Interviewer: How does the starting design, an 85-residue minibinder, sit on its target, a YodC family protein from Aeromonas veronii?

Target sequence: MPFQIADSVQLRNEGPCMVVTKVLQNGKIACCWFDGRELQEEEYFSECLTSCEAIDANTRMLQAILYLNVNTI

Starting design: SKELDKLVDQALKVGDQIQAAPGPNMELLLKLIKLFIQAFRVIKRLAKSPEESKQMAKEFVEKLLRAQPELAQIYLKIYAFVNAQ

Designer: Every structure and binding outcome here is a computed prediction, not an assay result. The binder's fourth helix crosses the target's strands, with binder Leu76 against them and Gln73 and Lys77 hydrogen-bonding to target Ser8. The third helix covers target Phe34, while the second rests on the target helix carrying Met61, Leu62 and Ile65. This design is our first reference.

Interviewer: Binder Val61, in the third helix, touches target Phe34, and Leu76 meets target Val19, Cys32 and Trp33. Does V61T/L76F hurt or help binding?

Designer: It is predicted to hurt. Thr61 only grazes target Phe34, and Phe76 trades target Cys32 and Trp33 for Phe34 and Leu39. Either the added polarity or the added bulk could be responsible.

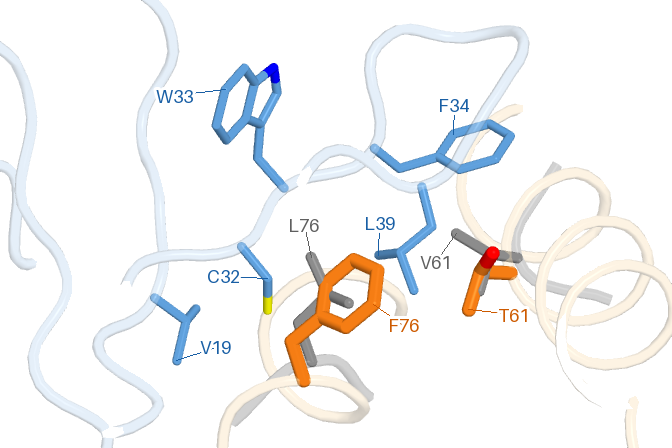
V61T/L76F near target Val19, Cys32, Trp33, Phe34 and Leu39, with old side chains gray, new ones orange and target residues blue. Only one of the repeated predictions is pictured each time, with dashes for its possible hydrogen bonds; some don't hold up in repeat predictions, and the text doesn't count them.

Interviewer: Binder Phe81, in the fourth helix, lies against target Leu66, Tyr67 and Val70. Does F81K favour binding or disfavour it?

Designer: The prediction favours it strongly, making this the reference. Lys81 touches target Ala6, Leu66 and Val70 and hydrogen-bonds to the Leu66 backbone. The site may suit a nonpolar stem with a polar tip.

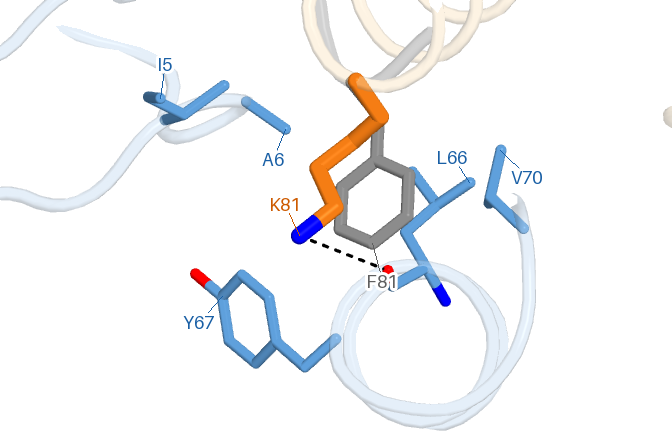
F81K with target Ala6, Leu66, Tyr67 and Val70.

Interviewer: Binder Asp9 and Asn83, in the first and fourth helices, have no lasting target contact. Which way does binding move with D9N/N83L?

Designer: Upward, as computed, and both edits carry forward. Asn9 still has no partner, while Leu83 reaches target Thr21. That packing is the likelier cause, though the edits are not separated.

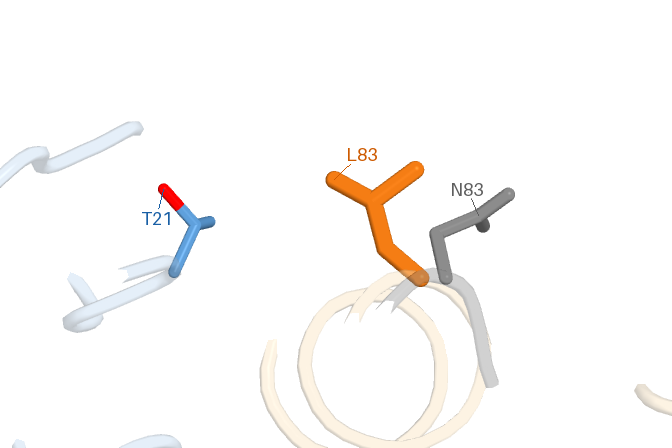
N83L beside target Thr21.

Interviewer: Binder Ile37, in the second helix, brushes target Ile73, and Lys58, in the third, forms a salt bridge with target Glu38. Does I37V/K58G hurt or help?

Designer: Neither, by prediction, so the reference stays. Val37 settles against target Ile73, while Gly58 loses the bridge and only skims target Phe34 and Leu39. The bridge may be dispensable, or the edits may offset each other.

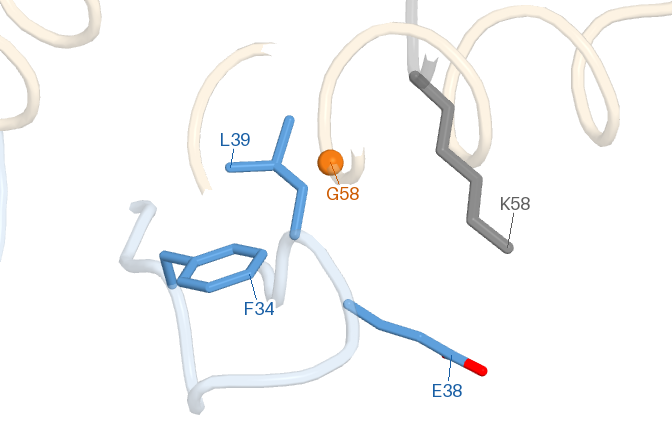
K58G with target Phe34, Glu38 and Leu39.

Interviewer: Binder Leu76 now sits among target Val19, Cys32, Trp33 and Phe34. Does L76Y favour binding or disfavour it?

Designer: It strongly disfavours predicted binding. Tyr76 hydrogen-bonds to the target's Phe34 backbone and reaches Leu39, but leaves Cys32, and binder Val61 loses target Phe34. The larger ring probably disturbs more packing than its hydrogen bond repays.

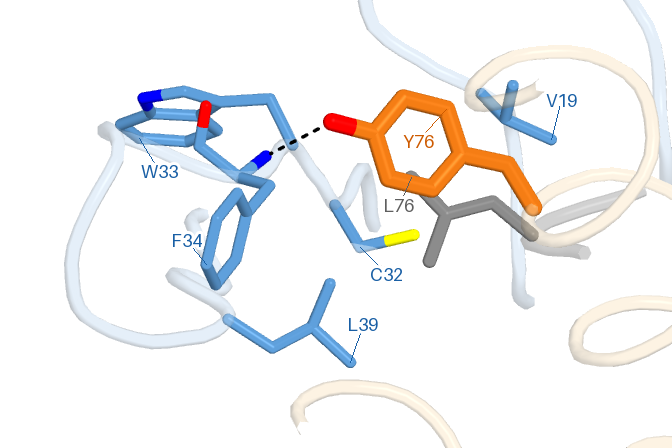
L76Y among target Val19, Cys32, Trp33, Phe34 and Leu39.

Interviewer: Binder Val61 leans on target Phe34. In which direction does V61A take binding?

Designer: Steeply downward in the model. Ala61 still touches that ring, but binder Tyr75 loses it, and binder Gln73 loses a hydrogen bond to the target's Cys17 backbone. Valine's branched side chain may help seat the surrounding interface.

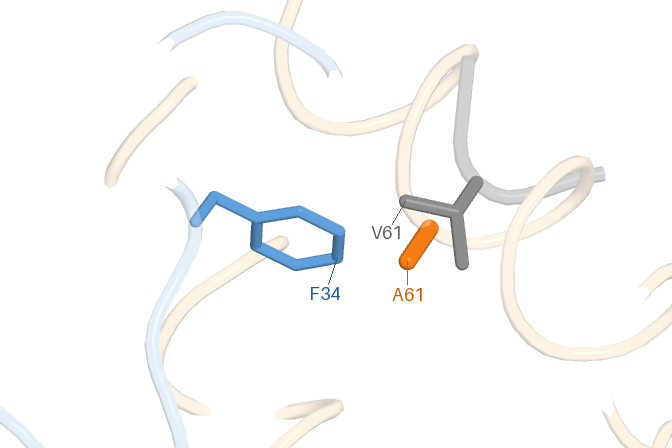
V61A beside target Phe34.

Interviewer: Binder Arg66, in the third helix, just reaches target Arg37, while Leu76 occupies the target's nonpolar patch around Val19. Does R66E/L76E hurt or help?

Designer: It is predicted to hurt badly. No reliable bound arrangement emerges, so the new contacts are unknown. Burying a charge at 76 is a plausible cause, but R66E may contribute.

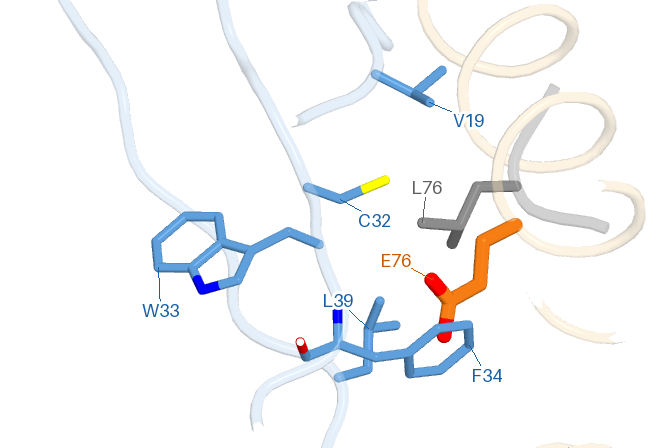
L76E, with the variant laid onto the reference pose, near target Val19, Cys32, Trp33, Phe34 and Leu39.

Interviewer: Binder Leu83 rests on target Thr21. Is L83H favourable or unfavourable for binding?

Designer: Unfavourable, as modelled. His83 keeps no steady contact with the target, which suggests that leucine's nonpolar surface suits the threonine better.

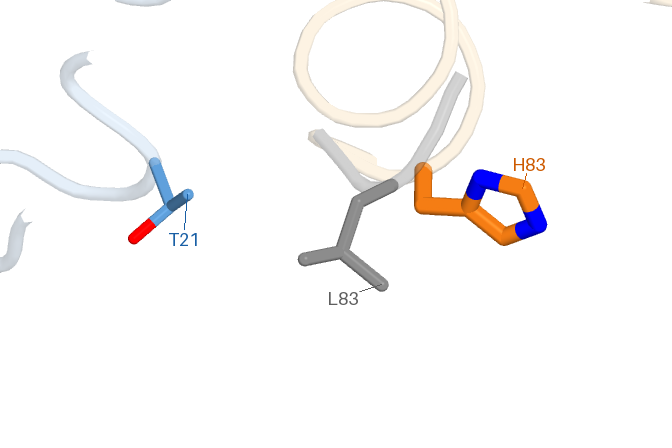
L83H beside target Thr21.

Interviewer: Binder Leu65, in the third helix, touches target Phe34, and Gln73 hydrogen-bonds to target Ser8 and the Cys17 backbone. Where does L65F/Q73Y send binding?

Designer: Downward, by prediction. Phe65 spreads across target Phe34, Gly36 and Arg37. Tyr73 abandons the old partners for target Trp33 and Phe34, bonding to the latter's backbone. Lost polar pairing or crowding could explain it.

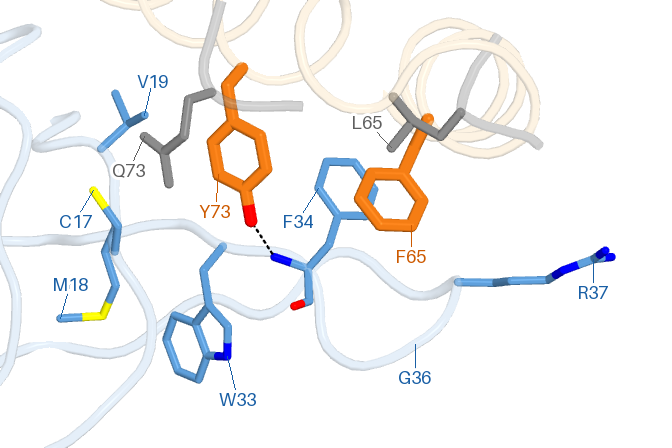
L65F/Q73Y with target Cys17, Trp33, Phe34, Gly36 and Arg37.

Interviewer: Does L65F alone, replacing the leucine on target Phe34, hurt or help?

Designer: It hurts predicted binding greatly. Phe65 touches target Phe34 and Gly36, while binder Lys58 and Glu62 lose contacts with the target's Arg37 and Glu38 loop. The ring probably shifts how the third helix meets that loop.

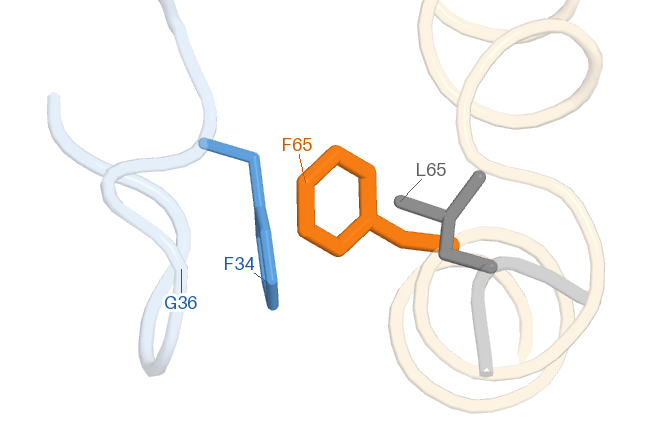
L65F beside target Phe34 and Gly36.

Interviewer: Binder Ala84, at the end of the fourth helix, tucks against target Ile5. Does A84W favour binding or disfavour it?

Designer: It disfavours it in the model. Trp84 leaves target Ile5 and only brushes Thr21 and Glu41, and binder Lys77 loses its salt bridge to target Glu53. Tryptophan seems too large for the alanine's place.

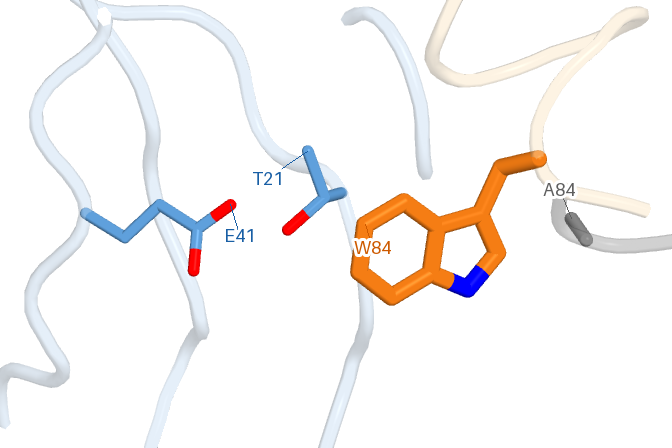
A84W, with the old binder laid onto the new pose, near target Thr21 and Glu41.

Interviewer: With binder Leu76 on target Val19, Cys32, Trp33 and Phe34, which way does L76F alone move binding?

Designer: Downward, as computed. Phe76 keeps all those partners and adds target Leu39, so its own contacts don't explain the loss. Binder Ala72 slips off target Phe34, hinting that the ring disturbs its neighbours.

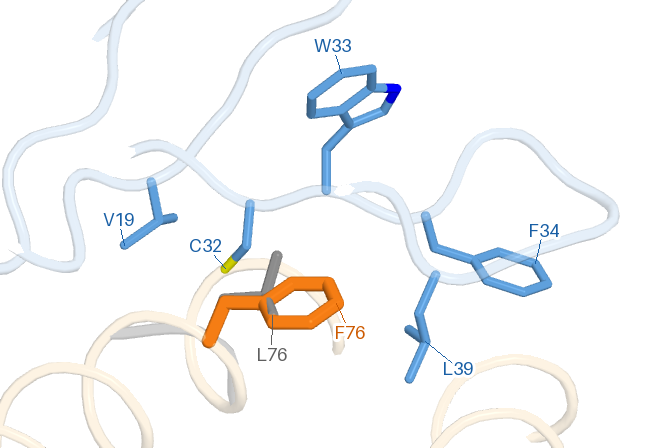
L76F among target Val19, Cys32, Trp33, Phe34 and Leu39.

Interviewer: Binder Lys81 lies along target Ala6, Leu66 and Val70. Does K81Y hurt or help?

Designer: It is predicted to help, and this variant becomes the reference. Tyr81 keeps only target Leu66, but contacts shift elsewhere. Binder Asn25 gains a backbone hydrogen bond to target Asn58, Leu29 reaches target Leu62, and Lys54 pairs with target Glu41, while binder Lys58 loses its salt bridge and Val61 leaves target Phe34. Tyrosine and lysine share a polar tip that phenylalanine lacks, and tyrosine's further advantage may come from this reseating.

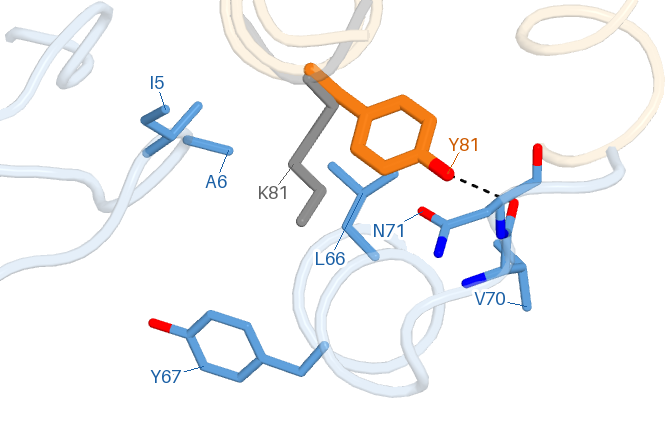
K81Y with target Ala6, Leu66, Tyr67 and Val70.

Interviewer: In the third helix, binder Gln55 has no steady partner and Leu65 sits on target Phe34. Does Q55R/L65Q favour binding or disfavour it?

Designer: The prediction is strongly against it. Arg55 finds no partner either, while Gln65 stays on target Phe34 and hydrogen-bonds to the Gly36 backbone. An amide probably replaces leucine poorly against that ring, though Q55R cannot be excluded.

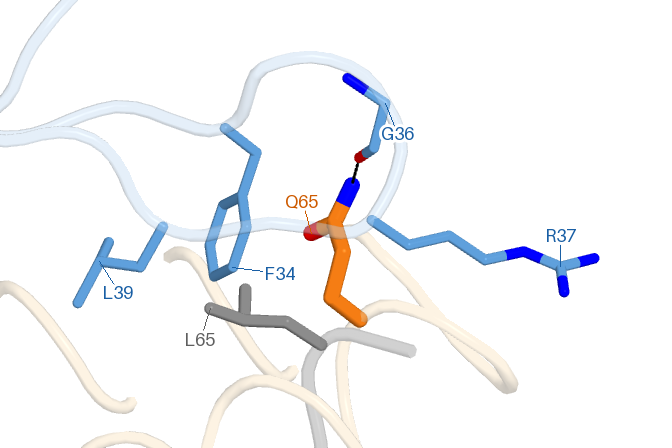
L65Q with target Phe34, Gly36, Arg37 and Leu39.

Interviewer: Binder Pro24, in a loop, meets target Ala57, Asn58 and Met61. What direction does binding take with P24N?

Designer: No clear change is predicted, so proline stays. Asn24 only grazes target Met61, but binder Asn25 now lies against target Asn58 and bonds through its side chain instead of its backbone, which may compensate.

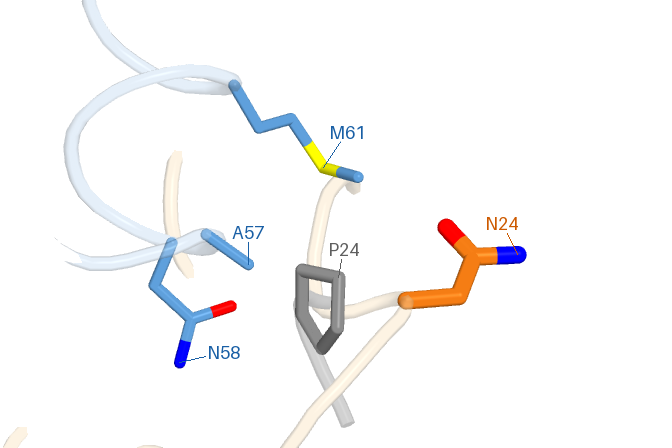
P24N near target Ala57, Asn58 and Met61.

Interviewer: In the reference carrying Tyr81, binder Leu65 still touches target Phe34. Does L65F hurt or help here?

Designer: Again it hurts predicted binding greatly. Phe65 meets target Phe34 and Gly36, while binder Asn25 loses its backbone bond to target Asn58 and Glu62 its bond to the target's Leu39 backbone. The extra bulk seems to fit poorly in either background.

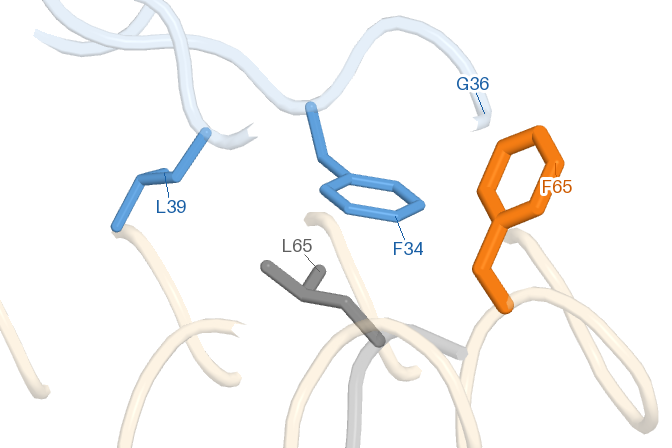
L65F with target Phe34, Gly36 and Leu39.

Interviewer: Which design comes out best overall?

Designer: The one carrying D9N/F81Y/N83L. It is predicted to bind far better than the start, with a confidently modelled interface.

Its sequence is: SKELDKLVNQALKVGDQIQAAPGPNMELLLKLIKLFIQAFRVIKRLAKSPEESKQMAKEFVEKLLRAQPELAQIYLKIYAYVLAQ

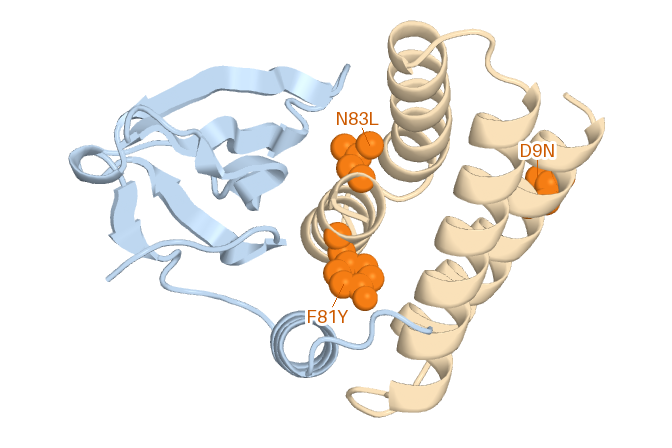
The whole final complex, with the target pale blue, the binder pale orange and the D9N/F81Y/N83L side chains as orange spheres.

Interviewer: What does this target want from a binder?

Designer: The predictions favour medium-sized aliphatic side chains against its strands: binder Leu76 on target Val19, Cys32 and Trp33, and Leu65 on target Phe34. Binder position 61 prefers valine to alanine, although its direct contact is absent from the best design. Binder Gln73 and Lys77 supply hydrogen bonds around target Ser8, and Leu29, Ile33, Ile74 and Ile78 cover target Leu62, though none is edited alone.

Near the binder's end, the predictions favour a polar-tipped side chain at 81, with tyrosine ahead of lysine, then leucine over histidine at 83 and a small alanine at 84. They argue against aromatic rings at 65, 76 and 84 and, less certainly because the edits come paired, against glutamine at 65 or glutamate at 76. An extra contact or hydrogen bond seems a poor trade for disturbing the fit around target Phe34.